The surface to be covered is a patch of helices and neighbouring loops, bearing both hydrophobic and charged side chains, on ScpB, a subunit of the bacterial SMC-Scp complex. The binder is a 65-residue minibinder with three helices and a tail. All structures and effects on binding here come from computer prediction, not laboratory measurement.

Target sequence: MNQSSSPEIRRALEAILFLADEPLSSSLLAQVVECGRGEVEEALRDLARSYEERLAGMALVEVAGGWRLMTHPEAAPFIEQFVLSARHARLTKASLETLAIVAYKQPVTRHQVSSIRGVDSDGVLRALADRGLVEEVGREEGPGRPVLYGTSTVFLERLGLRSLSDLPPIVPLLDDAGSPEAPVLAD

Starting binder: SEEKEIKKKIIAGELNSKELMKELKEFKEKTKSKKVISVIIFLALLFLARQKGLLSEIEFFKNDQ

The two are predicted to dock like this:
Amino acid sequence: MNQSSSPEIRRALEAILFLADEPLSSSLLAQVVECGRGEVEEALRDLARSYEERLAGMALVEVAGGWRLMTHPEAAPFIEQFVLSARHARLTKASLETLAIVAYKQPVTRHQVSSIRGVDSDGVLRALADRGLVEEVGREEGPGRPVLYGTSTVFLERLGLRSLSDLPPIVPLLDDAGSPEAPVLAD
Amino acid sequence: SEEKEIKKKIIAGELNSKELMKELKEFKEKTKSKKVISVIIFLALLFLARQKGLLSEIEFFKNDQ
């Protein structure tokens, strides 16, 4: 019996996860339901499996170092249709492009982002920072000590990632082999 | 492996991670544009958004003007 999760604990965890507006760690959940962390982690895995096995519209996923209920990705076309019937703030193509560059190239300056995009990115970086998706993670040495940007914990949460290692592994493709980036400085 | 065909496959959910990497590598080898890195990064994030059910948060058709 103790190797299978308690139905009462699974019900409690599901309710807490439904109520929560952020990912919750297994340690916090164990504290709240007064169970061992191992028992809670088993219950979380059982709950996640149950959603998958019954092809539910929800998925329980580990993101940003915690657990969160999310809509299932296979429901995305229907959710997209629903969202398009309402006016909601969305990431523009420019914002998504800039965010992706920060995610893959961090730590990165505004100038480096603009160079990769081929257009000034100050406004888009400011908008992303205002949304809490990017943040200052340091400063580059040299004239002006420009801000170095990185992605935030909010970024991981918004994209349903456990960590940056969950990004598509394109970094080896991001060198500039054979790609003209800037004109050679001429006299 | 043109950018538009890769985009269609991503939106349709026809690619896994390995297939995406193969498509992007072939695209990079065929394309000598100065924008190739930006396009690869965009396609990778589009793939992630598709997998996470987040395509509705992207207005990639709003720039057709």
């Amino acid at each position: 019996m103790n190797q299978s999760s308690s139905p009462e604990i699974r019900r409690a965890l599901e309710a807490i996860l439904f109520l929560a507006d952020e990912p919750l760690s297994s340690s916090l959940l164990a504290q709240v339901v007064e169970c061992g962390r191992g028992e809670v982690e088993e219950a979380l895995r059982d709950l996640a499996r149950s959603y998958e096995e019954r092809l539910a519209g929800m998925a329980l996923v580990e993101v940003a170092g915690g657990w969160r209920l999310m809509t299932h990705p296979e429901a995305a076309p229907f959710i997209e249709q629903f969202v398009l019937s309402a006016r909601h703030a969305r990431l523009t193509k420019a914002s998504l492009e800039t965010l992706a560059i920060v995610a893959y190239k961090q730590p990165v300056t505004r100038h480096q982002v603009s160079s990769i995009r081929g257009v000034d990115s100050d406004g888009v970086l400011r908008a992303l920072a205002d949304r809490g998706l990017v943040e200052e993670v340091g400063r580059e040495e040299g004239p002006g000590r420009p801000v170095l940007y990185g992605t935030s914990t909010v970024f991981l949460e918004r994209l349903g990632l456990r960590s940056l290692s969950d990004l598509p592994p394109i970094v080896p493709l991001l060198d500039d082999a054979g790609s003209p980036e800037a004109p050679v400085l001429a006299d | 492996s043109e950018e538009k065909e890769i985009k269609k496959k991503i939106i349709a959910g026809e690619l896994n991670s390995k297939e995406l990497m193969k498509e992007l590598k072939e695209f990079k080898e065929k394309t000598k544009s100065k924008k190739v890195i930006s396009v690869i990064i965009f396609l990778a994030l589009l793939f992630l958004a598709r997998q996470k059910g987040l395509l509705s948060e992207i207005e990639f058709f709003k720039n057709d003007q």

Residues numbered up to 65 below are the binder's, and all higher numbers are the target's. Each candidate is built from and compared with the reference, the best design so far, which at first is the starting binder.

Q: The starting binder has no reliable placement on the target, so M21 in helix 2 and F61 in the tail have no known partners. If only predicted gains are worth pursuing, does M21Y with F61V qualify?

A: It qualifies; predicted binding goes up, and this candidate becomes the reference. Y21 rests against the target's I170, P172 and L173, while V61 finds no lasting partner. A broad ring plausibly suits that hydrophobic loop, though the two edits are not tested apart.

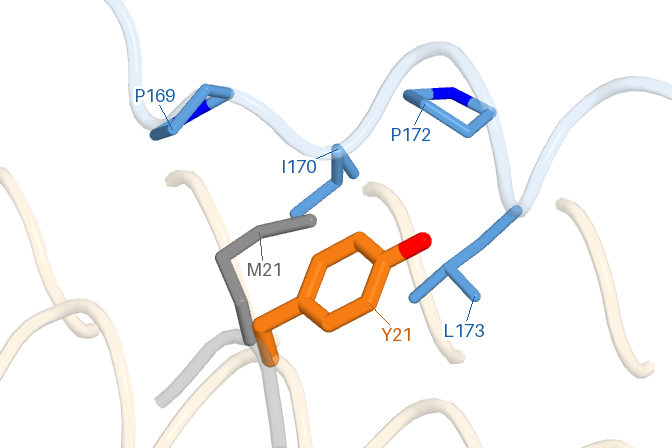
M21Y beside target P169, I170, P172 and L173, with the old side chain gray, the new one orange and target residues blue. Here and below, any dashes link polar atoms that lie close in one sampled model; the description keeps to bonds found in a majority of the models.

Q: In helix 3, I40 grazes the target's I170, L173 and L174, and L45 sits against L96 and A100. How do I40F and L45R affect the computed favourability of binding?

A: It falls sharply, and the binder loses its defined position. Arginine probably brings an unwelcome charge into a hydrophobic patch, and the bulkier F40 may add to the trouble.

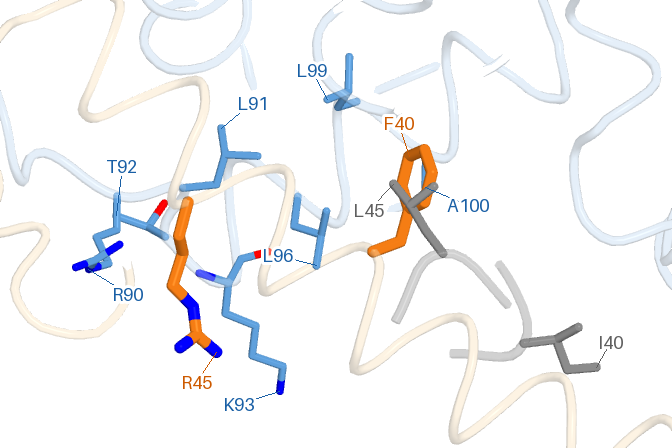
L45R and I40F, overlaid on the earlier pose, with target residues including L96, L99 and A100.

Q: K35 in helix 3 brushes the target's R117 and G118. Does K35R improve predicted binding?

A: No, it is roughly neutral. R35 forms a salt bridge with E97, and the binder's E3 gains one with K93. Such pairs may earn little when water competes for the charges.

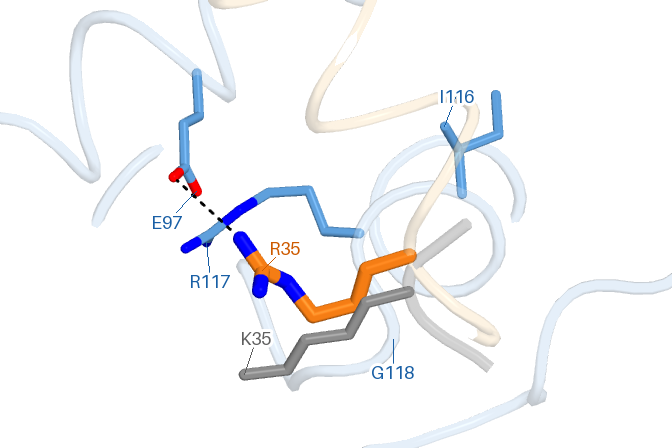
K35R with target E97, I116, R117 and G118.

Q: Y21 lies on the target's I170, P172 and L173. Does Y21L earn a place as a predicted gain?

A: It doesn't; predicted binding goes down, and no dependable pose remains. Leucine is hydrophobic too, so greasiness alone seems insufficient. Tyrosine's ring, its hydroxyl or both probably matter.

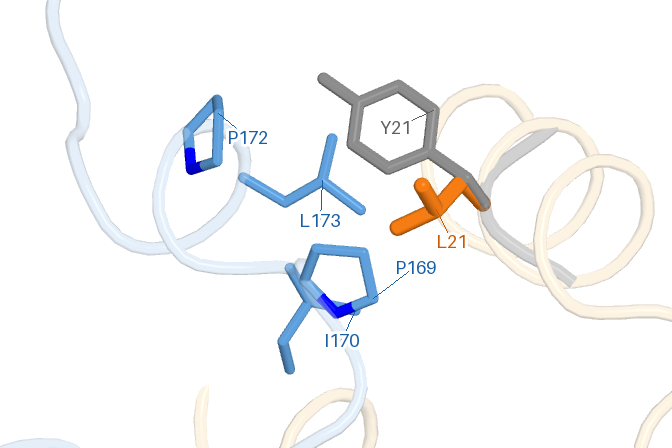
Y21L, overlaid on the earlier pose, with target P169, I170, P172 and L173.

Q: In the tail, S56 makes a backbone hydrogen bond to the target's R90, and N63 has no regular contact. What do S56D and N63E do to the modelled favourability of binding?

A: It is essentially unaffected, so neither is kept. D56 only skims R90, and E63 stays unengaged. An acid placed near an arginine does not guarantee a salt bridge.

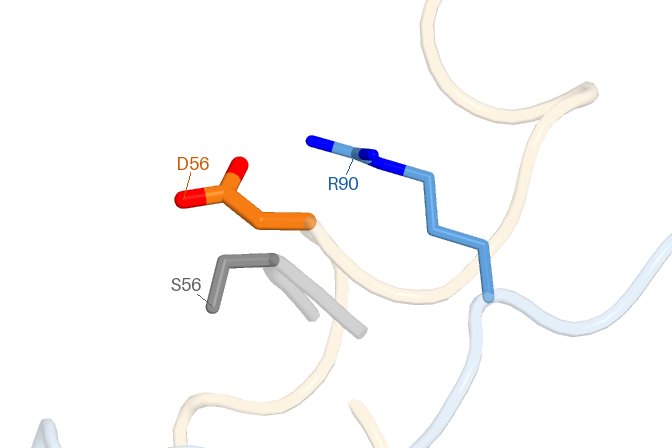
S56D with target R90.

Q: I40 lightly meets the target's I170, L173 and L174. In the tail, I58 touches L96, E57 and E59 hydrogen-bond to L91 backbone to backbone, and E57 forms a salt bridge with R90. Do I40L, E57V, I58Y and E59Q together improve predicted binding?

A: No, they make it worse, and the binder's placement becomes uncertain. Valine cannot keep the salt bridge, and tyrosine may crowd L96, but no single edit can be blamed.

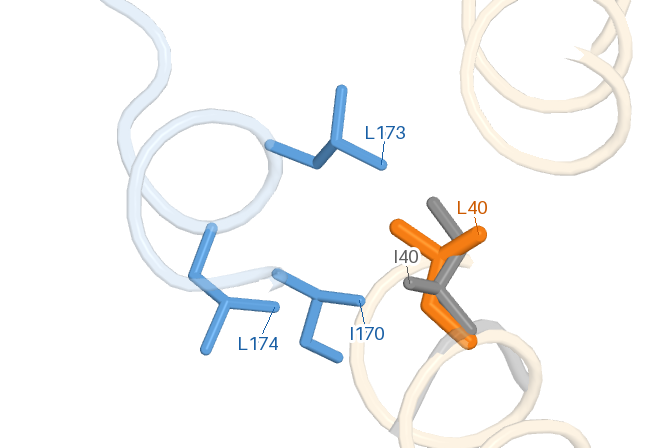
I40L, overlaid on the earlier pose, with target I170, L173 and L174.

Q: A49 in helix 3 has no consistent contact with the target. On a budget reserved for predicted improvements, does A49M qualify?

A: It qualifies; predicted binding rises greatly, giving a new reference. M49 reaches the target's L96 and L159, although Y21 slips off P172. The long, flexible side chain likely fills hydrophobic space that alanine leaves empty. As the only edit, it takes the credit.

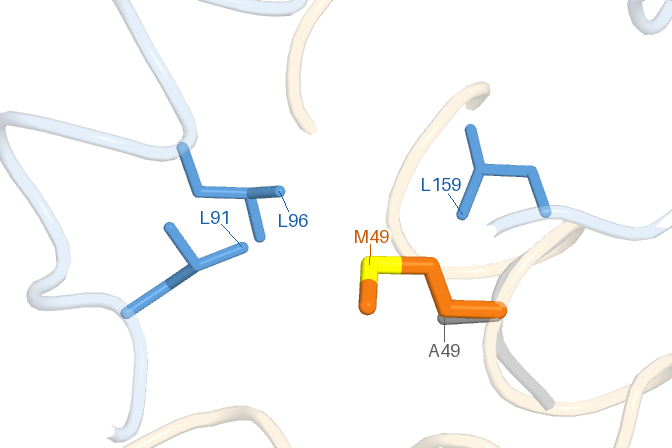
A49M with target L91, L96 and L159.

Q: In helix 3, S38 sits against the target's I116, and K52 hydrogen-bonds to the backbone of G160. How does the computed favourability of binding respond to S38L and K52A?

A: It hardly moves, and the reference stays. L38 meets E97 and I101, A52 meets L159, and L45 gains F155. Meanwhile M49 loses L159 and E59 loses T92, so gains and losses may cancel.

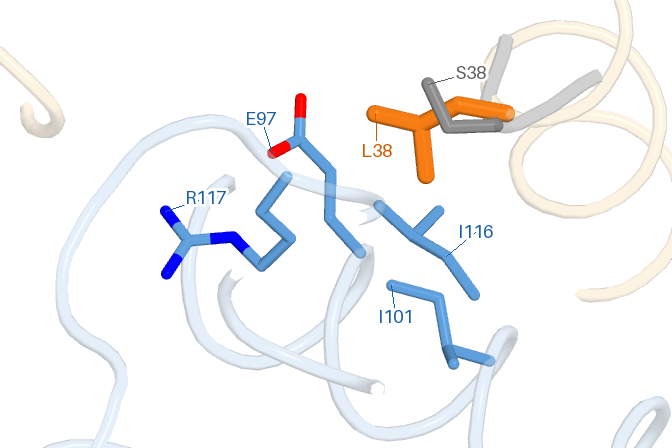
S38L with target E97, I101, I116 and R117.

Q: I40 sits at the fringe of the target's I170, L173 and L174, while E59 bonds to the L91 backbone and touches T92. Do I40Y and E59W improve predicted binding?

A: No, they make it much worse. Y40 rests on L174, W59 leans on R90 while keeping the backbone bond, and the binder's L24 gains L173. These contacts don't explain the drop, though losing an acid near the target's basic residues could contribute.

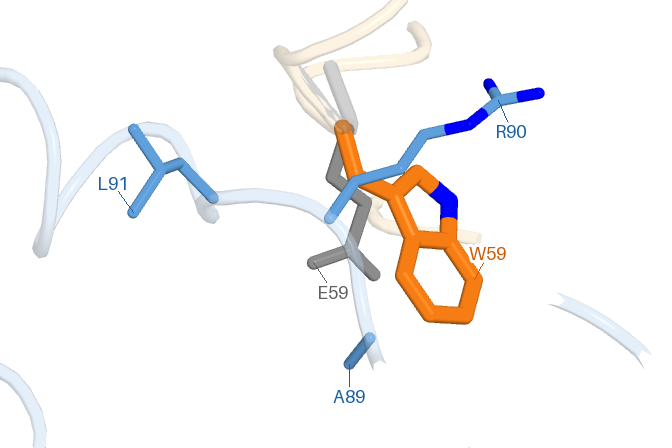
E59W, with the old binder overlaid on the new pose, beside target A89, R90 and L91.

Q: F42 in helix 3 lies across the target's K93, L96 and E97, and L54 in the tail touches L159. Do F42Y and L54F make the cut as a predicted improvement?

A: They don't; predicted binding drops steeply, with no trustworthy pose. Both edits enlarge a side chain already in contact, so crowding is a plausible cause, as is burying the new hydroxyl.

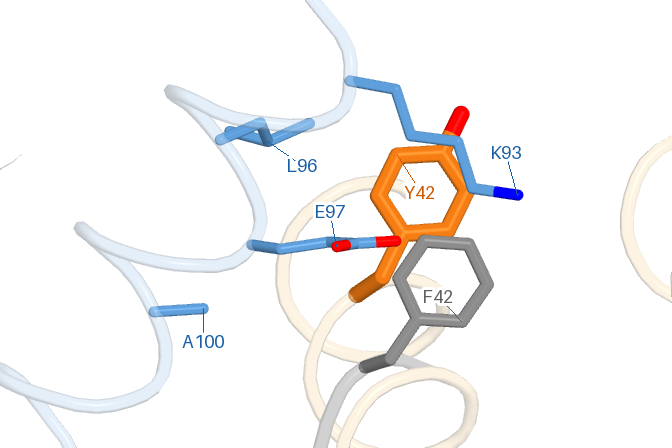
F42Y with target K93, L96, E97 and A100.

Q: S38 contacts the target's I116, and E59 contacts T92 and the L91 backbone. How is the modelled favourability of binding affected by S38D and E59K?

A: It goes far down. D38 lands near the like-charged E97, and K59 keeps its backbone bond but lies against the positive R90. Repulsion at either site could be responsible.

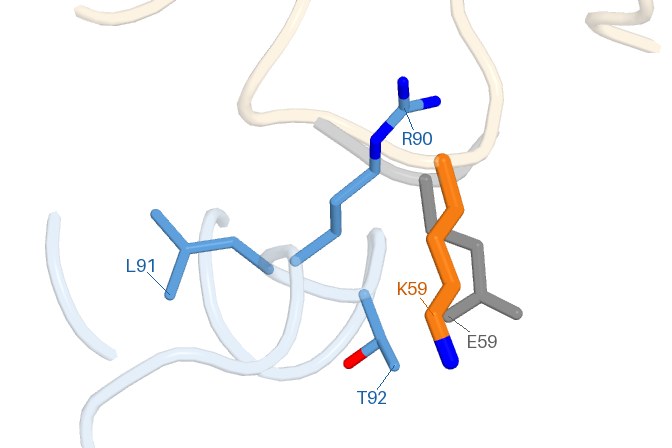
E59K with target R90, L91 and T92.

Q: E2 in helix 1 has no stable contact with the target. Does E2M improve predicted binding?

A: No, it is about neutral. M2 finds no partner either, and a hydrophobic side chain presumably helps only where it has something to cover.

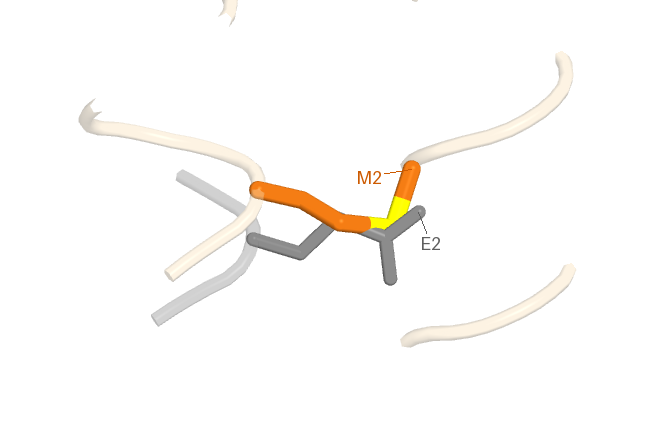
E2M, with no target residue near enough to be drawn.

Q: K25 in helix 2 rests on the target's L173, and K35 skims R117 and G118. If only predicted gains count, does K25M with K35R qualify?

A: It doesn't; predicted binding is flat. M25 keeps the L173 contact, L24 joins it, and R35 just grazes R117. Lysine's hydrocarbon stem may already do what methionine offers.

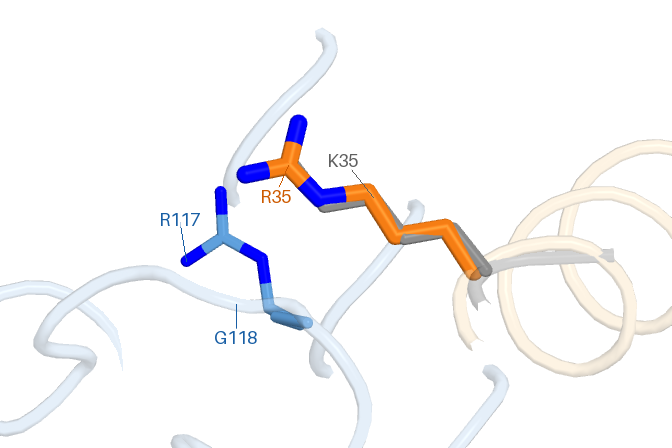
K35R with target R117 and G118.

Q: K35 is still only loosely beside the target's R117 and G118. What does K35R alone do to the computed favourability of binding, now that the reference carries M49?

A: It is practically unchanged. R35 holds no persistent contact, which suggests that its earlier salt bridge with E97 is not a dependable feature.

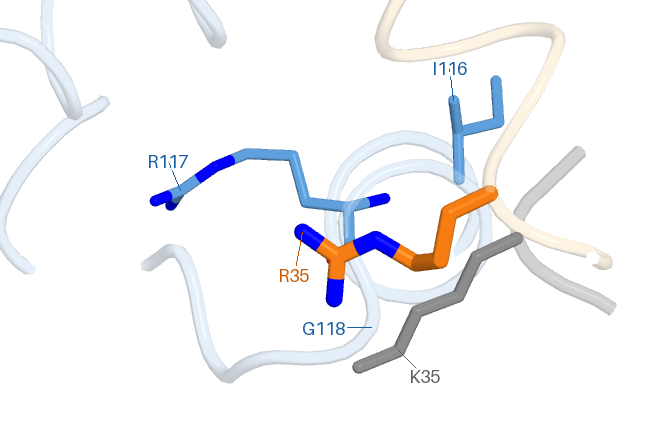
K35R with target I116, R117 and G118.

Q: L45 fits against the target's L96 and A100, and M49 against L96 and L159. Do L45Y and M49L improve predicted binding?

A: No, they make it far worse. Y45 touches A100, F155 and L159, while L49 scarcely reaches L159, and neither retains L96. The binder's F47 gains P168, but E59 loses T92. Uncovering L96 is a likely cost, though either edit could be at fault.

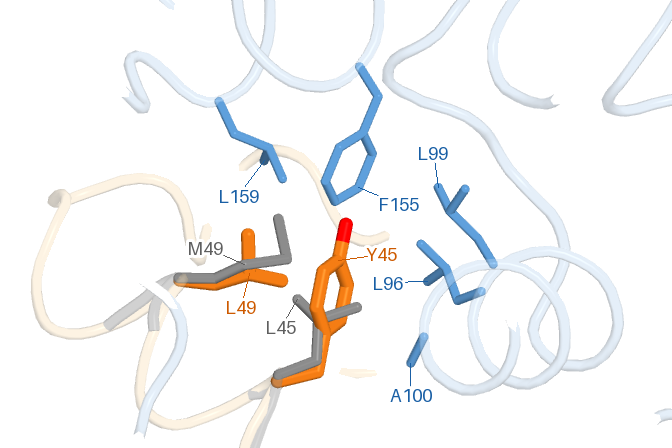
L45Y and M49L, with the old binder overlaid on the new pose, beside target L96, L99, A100, F155 and L159.

Q: In helix 3, I37 touches the target's L174, and K52 bonds to the G160 backbone. In the tail, F60 rests on K93 and L96, and Q65 has no fixed partner. Do I37E, K52Q, F60D and Q65N qualify as a predicted gain?

A: They qualify; predicted binding goes up, and all four enter the reference. E37 keeps L174, adds a salt bridge with K105 and hydrogen-bonds to the D175 backbone. Q52 bonds to the backbones of L159 and G160, while D60 and N65 make no lasting contact. The new polar links plausibly outweigh the loss of F60's contacts, but no edit is isolated.

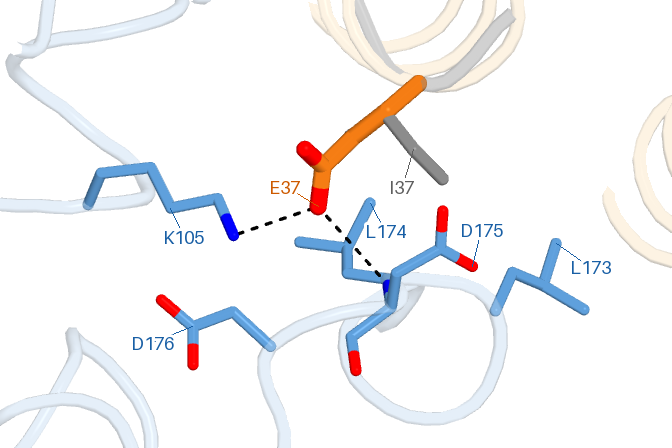
I37E with target K105, L173, L174, D175 and D176.

Q: Y21 touches the target's L173, E37 engages K105, L174 and D175, Q52 bonds to L159 and G160, and I58 touches L96. How do Y21F, E37L, Q52F and I58V affect the modelled favourability of binding?

A: It goes down a long way. F21 covers I170, P172 and L173, V58 keeps L96, and L48 gains L159. However, L37 retains only L174, F52 merely brushes L159, G160 and L161, and I41 loses K105. The missing salt bridge and hydrogen bonds are the likeliest cause, though the other edits may contribute.

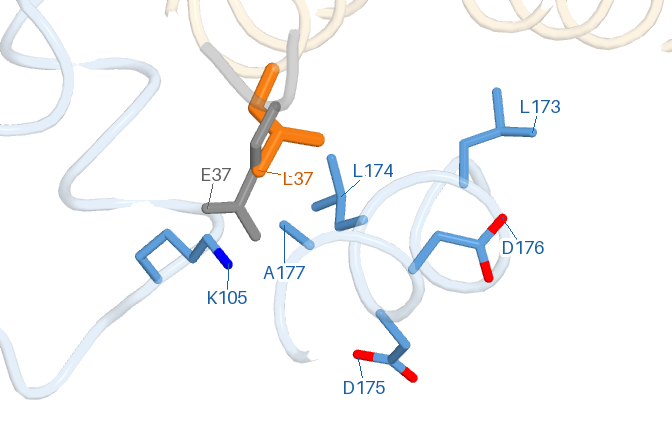
E37L with target K105, L173, L174, D175, D176 and A177.

The best design overall carries M21Y, I37E, A49M, K52Q, F60D, F61V and Q65N. It is predicted to bind far better than the start, with a confidently modelled interface.

Final binder: SEEKEIKKKIIAGELNSKELYKELKEFKEKTKSKKVESVIIFLALLFLMRQQGLLSEIEDVKNDN

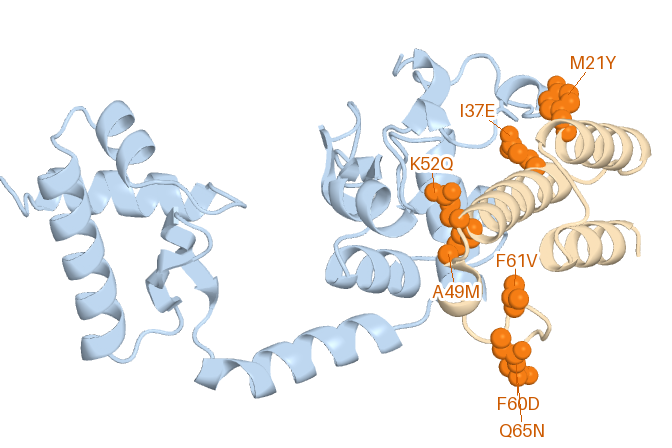
The final complex, with the target pale blue, the binder pale orange and side chains that differ from the start as orange spheres.

The predictions favor a hydrophobic face on helix 3, with I41, F42, A44, L45, L48 and M49 covering the target around L96, A100, Y104, L159, L161 and P168. The clearest single gain is a long, flexible methionine at 49. On helix 2, tyrosine is preferred to leucine at 21, and joins K25 and K28 on the target's L173, with K28 also pairing with D175.

Around that core, they favor an acid at 37 for the target's K105 and a hydrogen-bond donor at 52 for the L159 and G160 backbone, although these gain only as part of a group. In the tail, S56, E57 and E59 hydrogen-bond along R90 and L91, E57 pairs with R158, and the aliphatic L54 and I58 cover L159 and L96.

They disfavor candidates with charge or extra bulk at 45, larger side chains at 42 and 54, an acid at 38, purely hydrophobic residues at both 37 and 52, or replacements for I40 or E59, each seen only alongside other edits. The edits tried at 2, 25, 35, 56 and 63 offer little predicted benefit.